User: The target is archaeal 50S ribosomal protein L30e: MSESKSKMTLLNQNLRVLVKTGKIVMGEKNVLRNLRTGQVKLLILAGNMPAAKKAEVLHQVSLQNRKVEVFSYPGSSIDLGNQAGRPHMVSAIAVEQAGDSKILDVVKEFS
The starting nanobody, numbered sequentially like the target, is: DVQLQASGGGSVQAGGSLRLSCVASQNISSFSFMGWYRQVPGSQRERVALISDDIIIYAGSVEGRFTISRDNAKNSIYLQMNNLKPEDSAVYYCRALRGREYWGQGTQVTVSS

In silico complex, binder last:
Amino acid sequence: MSESKSKMTLLNQNLRVLVKTGKIVMGEKNVLRNLRTGQVKLLILAGNMPAAKKAEVLHQVSLQNRKVEVFSYPGSSIDLGNQAGRPHMVSAIAVEQAGDSKILDVVKEFS
Amino acid sequence: DVQLQASGGGSVQAGGSLRLSCVASQNISSFSFMGWYRQVPGSQRERVALISDDIIIYAGSVEGRFTISRDNAKNSIYLQMNNLKPEDSAVYYCRALRGREYWGQGTQVTVSS
């Protein structure tokens, strides 16, 4: 298995566990609201997020007094939605608690 | 507190083999990742091999020649290095990740032509 495919397999495996067992918020609007009021540790952005929207999200992250890790998921919002078990696109996921997943460590390794 | 001790480095001629060992002071099943990195003077450390659960990732330059393995009973990971090339000469480091990263002391591998 190629290095990039093994990386994606591990990432997607942990995304599925994160969705099942973690404390997360999905969707761009919900994530932006959650950044202001929640305890976000990690923000996962779809790789195809438009530049203007990404800039708005990153601006909101910069306003936080807490360190928020930002990770660009290598796949599209369709791919991210599929891994999150949703019948629709998901452009952003905010992670407050990783649950049983290793997602925080996985993104740290591949950032 | 996590301690990692790497060993097994040495000098070999090109085409030779070495086996590196890394012993952890804690149960290695608790780590999200363990793996091997290497560094030559003047360069950044580069990832050689990682293991997480049953997923193994190799750098392209070592795939097919190096094999990472894990022995939970001995709290150890290994790197079997076959068909060594002069380009493999580096200091090799063991690394573990669990919220934060932990590094072992390096072990020198020198491959002469």

Expert: All structures and binding outcomes here are computed predictions, not experimental measurements.

User: If the binder carries Ser32→Ile, Ser52→Phe and Ala59→Asp, does predicted binding get stronger?

Expert: No, it weakens greatly, leaving no reliable pose. In the baseline, CDR1's Ser32 hydrogen-bonds to target Asp105, while in CDR2 Ser52 touches target Leu10 and Ala59 grazes target Glu3. Ile sacrifices a hydroxyl, Phe adds bulk and Asp risks repulsion, but their effects are inseparable.

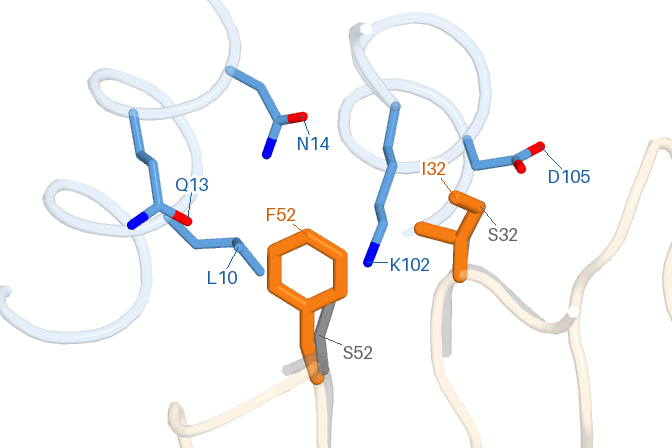
Ser32→Ile and Ser52→Phe overlaid on the baseline pose near target Leu10, Lys102 and Asp105, with old side chains gray, new ones orange and target residues blue. Dashes in these pictures mark polar contacts in a single prediction; a bond that most other predictions lack is treated as absent in the text.

User: Tell me whether Gly99→Asp gains or loses affinity.

Expert: It loses predicted affinity, and its placement becomes uncertain. The backbone of Gly99, in CDR3, hydrogen-bonds to target Asp105 and Lys108. An added carboxylate may repel Asp105.

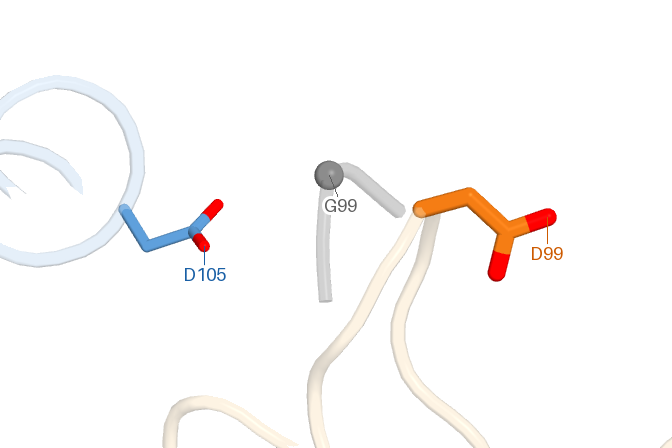
Gly99→Asp beside target Asp105.

User: Does the Arg100→Phe variant bind more tightly than the baseline?

Expert: No, about as tightly in the prediction, so Arg stays. Neither side chain makes a lasting target contact from this CDR3 position.

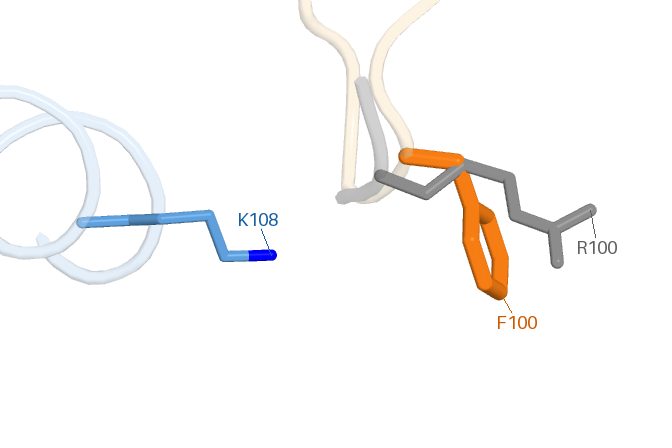
Arg100→Phe with target Lys108.

User: How does Ile57→Leu look for binding?

Expert: Poor; predicted binding deteriorates and the pose becomes doubtful. Ile57, in CDR2, nestles against target Glu3, Ser6, Lys7 and Phe110. Leu is equally large but branches differently, suggesting that shape matters here.

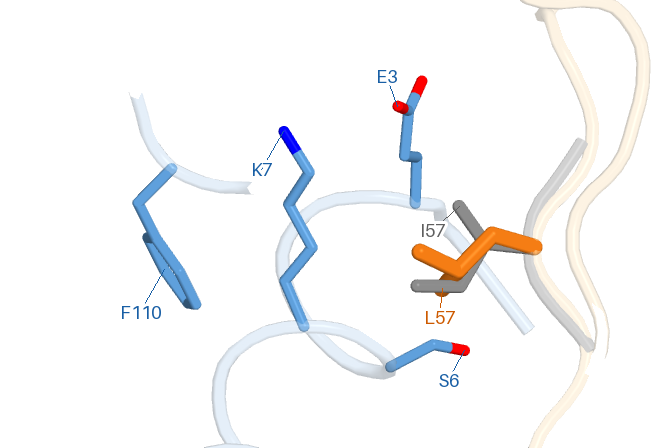
Ile57→Leu among target Glu3, Ser6, Lys7 and Phe110.

User: Is the Arg95→Asp variant a weaker or stronger partner?

Expert: Much weaker, the prediction suggests, with no dependable pose. Arg95, in CDR3, forms a salt bridge with target Glu109. Reversing the charge probably turns attraction into repulsion.

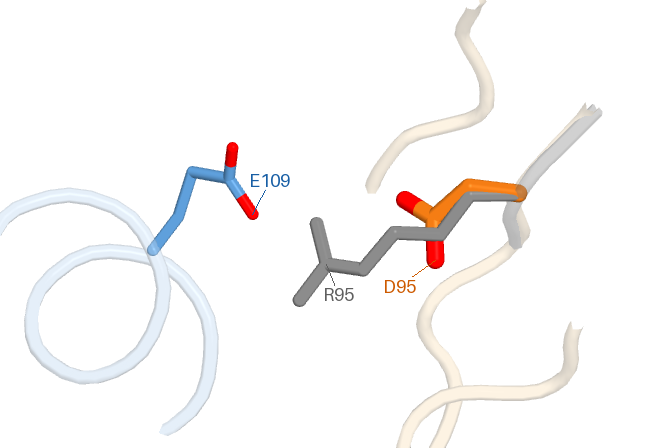
Arg95→Asp overlaid on the baseline pose, by target Glu109.

User: With Phe33→Trp, Ile57→Gln and Tyr58→Arg, does the binder hold on more firmly?

Expert: No, far less firmly as modelled, and it cannot be placed reliably. Phe33, in CDR1, lies against target Leu10, Asp105, Val106, Glu109 and Phe110, where Trp may be too large. Gln makes Ile57's packing site polar, while Tyr58 only brushes target Glu3. No single replacement can be blamed.

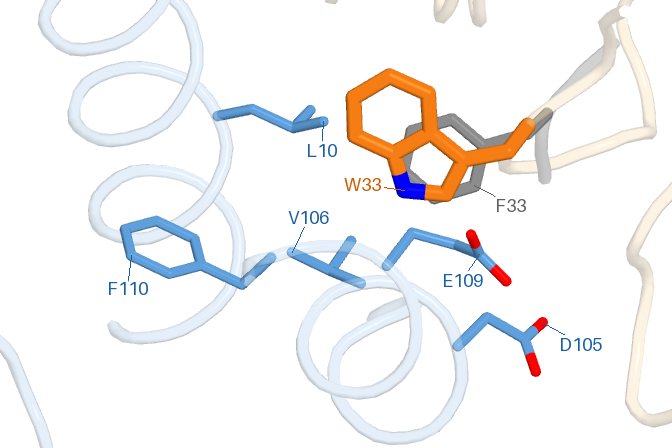
Phe33→Trp among target Leu10, Asp105, Val106, Glu109 and Phe110.

User: If the binder carries Asp53→Arg, does binding strengthen?

Expert: No, predicted binding weakens sharply, without a settled pose. Asp53, in CDR2, makes a salt bridge with target Lys102, which Arg would presumably repel.

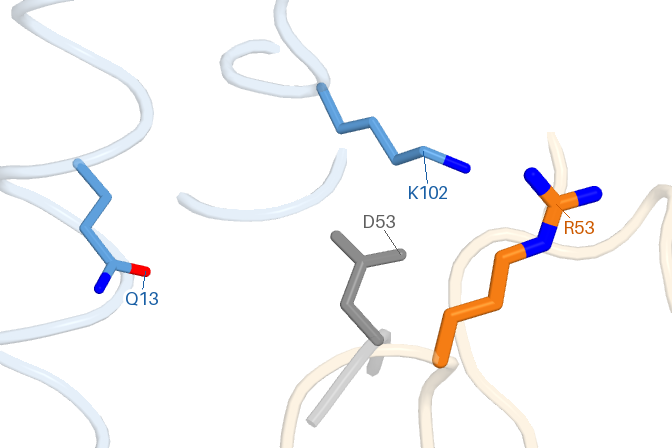
Asp53→Arg near target Gln13 and Lys102.

User: Does Ile55→Tyr gain or lose affinity?

Expert: It loses much of its predicted affinity, and no trustworthy pose emerges. Ile55, in CDR2, makes a hydrophobic contact with target Leu10. A long aromatic side chain may not fit against that helix.

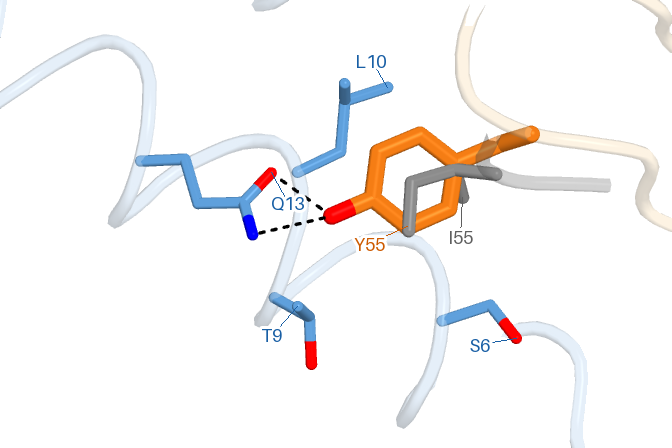
Ile55→Tyr by target Ser6, Thr9, Leu10 and Gln13.

User: Does a candidate with Ile57→Tyr, Leu97→Thr and Arg98→Lys bind more tightly?

Expert: No, far less tightly by prediction, with its position unresolved. Tyr may crowd Ile57's site. In CDR3, Thr shortens Leu97, which rests on target Asp105, while Lys keeps the charge of Arg98, which scarcely reaches that residue. Their individual effects are unknown.

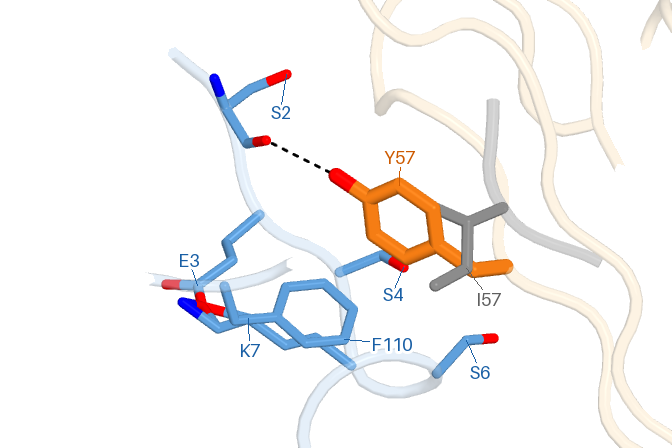
Ile57→Tyr near target Glu3, Ser6, Lys7 and Phe110.

User: How does Tyr58→Asn look?

Expert: Promising: predicted binding improves, and this becomes the baseline. Both side chains merely skim target Glu3 from CDR2, and binder Phe33 loses its contact with target Asp105, so the contacts do not explain the gain.

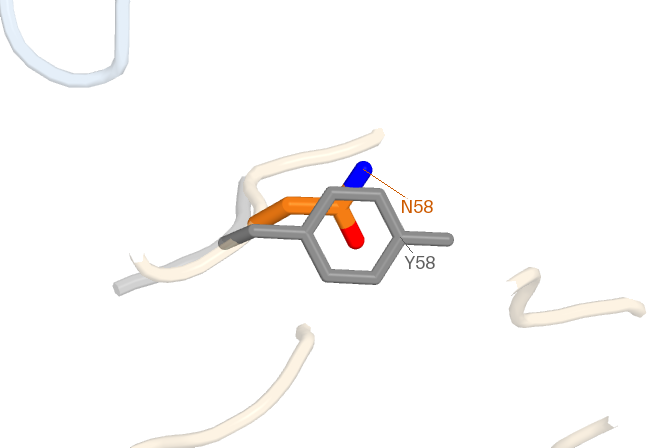
Tyr58→Asn, with no target residue close enough to draw.

User: Is the Ser52→Gly variant a weaker or stronger partner?

Expert: Much weaker, it appears from the prediction, and its pose is unreliable. Gly removes the side chain that touches target Leu10 and may also loosen CDR2.

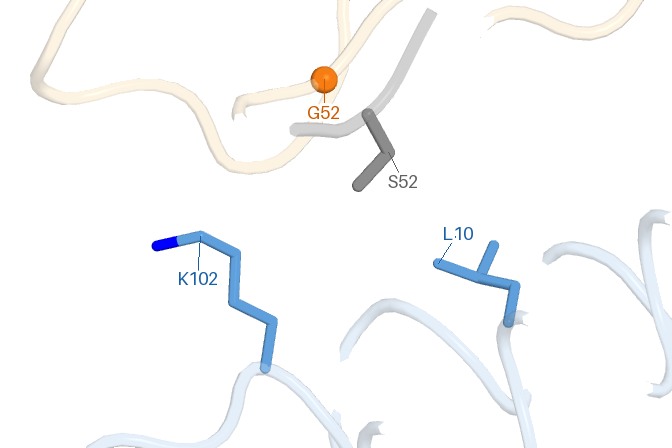
Ser52→Gly near target Leu10 and Lys102.

User: With Ser32→Asn, Ile57→Gln and Leu97→His, is the hold firmer?

Expert: No, the modelled hold is far looser, with no convincing pose. Asn alters the hydrogen-bond partner of target Asp105, and two hydrophobic packing residues turn polar. Any of these could contribute.

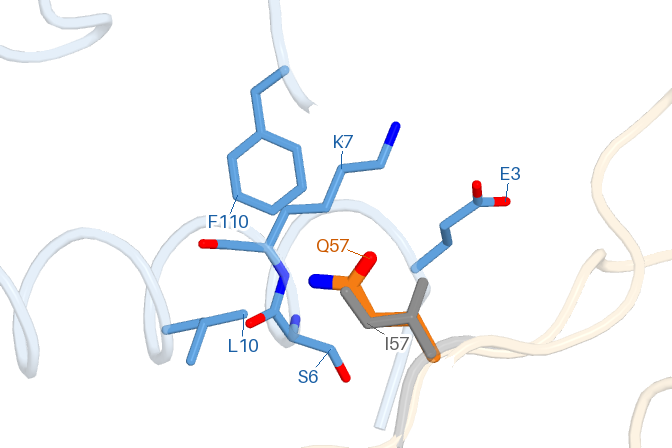
Ile57→Gln overlaid on the baseline pose, among target Glu3, Ser6, Lys7, Leu10 and Phe110.

User: If the binder carries Ser32→His, does binding get stronger?

Expert: Yes, predicted binding strengthens, making this the baseline. Like Ser, His touches target Lys102 and hydrogen-bonds to target Asp105, and its ring may fill the space better. Binder Phe33 also regains its Asp105 contact, and framework Arg47 adds a hydrogen bond to the backbone of target Glu109.

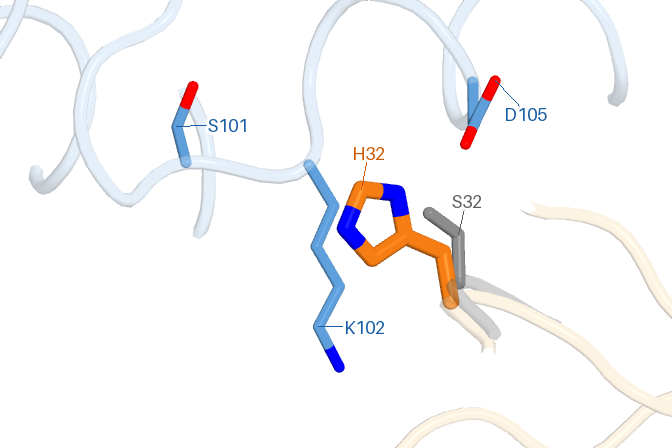
Ser32→His beside target Ser101, Lys102 and Asp105.

User: Tell me whether Ile56→Asn gains or loses affinity.

Expert: Neither; predicted affinity is essentially unchanged, and the baseline stands. This CDR2 position hydrogen-bonds to target Ser6 through its backbone, which either residue can do. A new backbone hydrogen bond from binder Gly60 to target Glu3 brings no evident benefit.

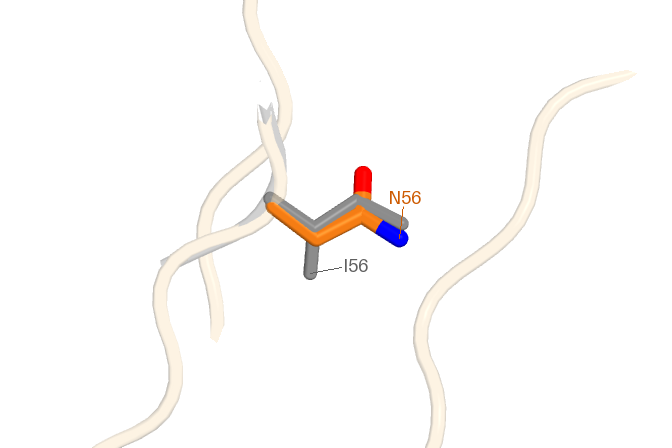
Ile56→Asn, with no target residue near enough to show.

User: Does the His32→Phe variant bind more tightly than the baseline?

Expert: No, it is predicted to bind far less tightly, with no clear pose. Phe keeps a ring but cannot hydrogen-bond to target Asp105 through its side chain. Ser and His both can, so polarity seems important here.

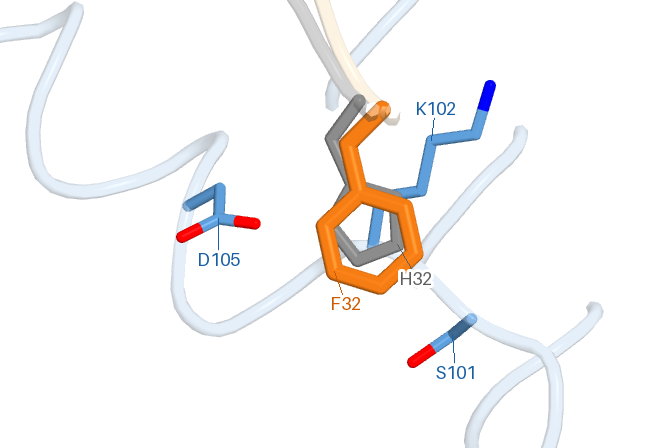
His32→Phe beside target Ser101, Lys102 and Asp105.

User: How do Leu50→Met, Ile56→Asn and Gly99→Tyr look together?

Expert: Promising: computed binding improves, and all three enter the baseline. Tyr99 keeps the backbone hydrogen bond to target Asp105 and adds packing against target Leu104. Asn56 keeps its bond to target Ser6. In CDR2, Met50 only grazes target Glu109, where Leu packs, and binder Arg47 loses both its bonds to Glu109. The new hydrophobic contact is a plausible source of the gain, but neither Tyr99 nor Met50 is tested alone.

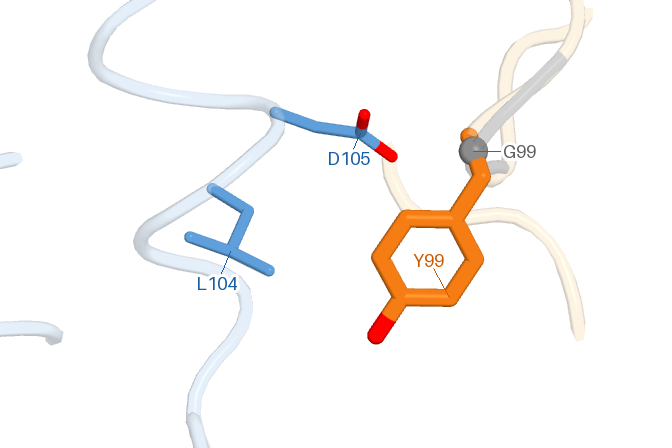
Gly99→Tyr by target Leu104 and Asp105.

User: Is the Leu97→Val variant a weaker or stronger partner?

Expert: Weaker, according to the prediction. Leu97 spans target Asp105 and Glu109, whereas the shorter Val reaches only Asp105. Binder Tyr99 also slips off target Leu104, and binder Ile57 off target Glu3. Binder Arg47 recovers its salt bridge with Glu109, apparently without compensating.

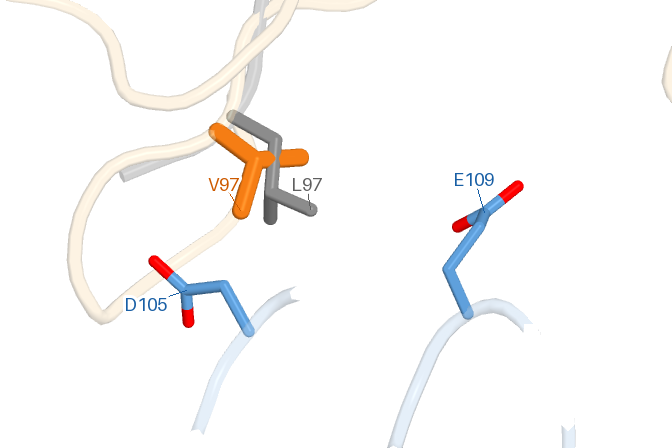
Leu97→Val by target Asp105 and Glu109.

User: With Ile57→Ala, does the binder hold on more firmly?

Expert: No, much less firmly in the model, and the pose becomes uncertain. A lone methyl group probably cannot fill the space Ile occupies among target Glu3, Ser6, Lys7 and Phe110.

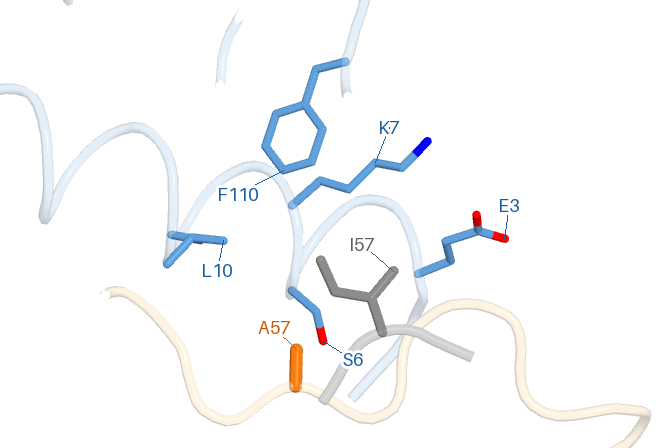
Ile57→Ala overlaid on the baseline pose, among target Glu3, Ser6, Lys7, Leu10 and Phe110.

User: Which design is best overall?

Expert: The one carrying Ser32→His, Leu50→Met, Ile56→Asn, Tyr58→Asn and Gly99→Tyr. It has a confidently modelled interface and is predicted to bind far better than the starting nanobody.

Its sequence is: DVQLQASGGGSVQAGGSLRLSCVASQNISSFHFMGWYRQVPGSQRERVAMISDDININAGSVEGRFTISRDNAKNSIYLQMNNLKPEDSAVYYCRALRYREYWGQGTQVTVSS

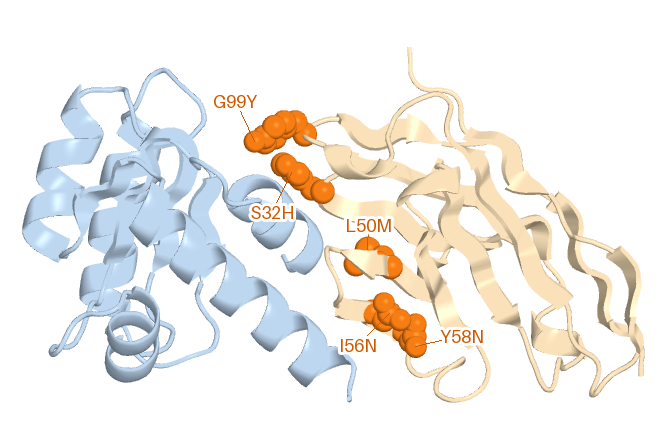
The final complex, with the target pale blue, the binder pale orange and side chains that differ from the start as orange spheres.

User: What does this target want from a binder?

Expert: The predictions favor a close fit against its helices at both ends of the chain. On the binder, Phe33 covers target Leu10 and Val106, small Ser52 and aliphatic Ile55 also meet Leu10, and Ile57 sits against target Phe110. Leu97 reaches across target Asp105 and Glu109, and Tyr99 extends the packing to target Leu104, though its own benefit is unproven.

They also favor complementary polar groups: binder Asp53 opposite target Lys102, binder Arg95 and Arg47 opposite target Glu109 and Glu3 respectively, and a hydrogen-bonding side chain at binder position 32, preferably His, facing target Asp105. Binder positions 56 and 100 tolerate the replacements tried, and Asn is preferred to Tyr at 58 for unclear reasons.

They disfavor, in the binder, reversed charges at 53 or 95, Asp at 99, Phe at 32, Tyr at 55, shrinking 52 or 97, and every alternative tried for Ile57, even Leu.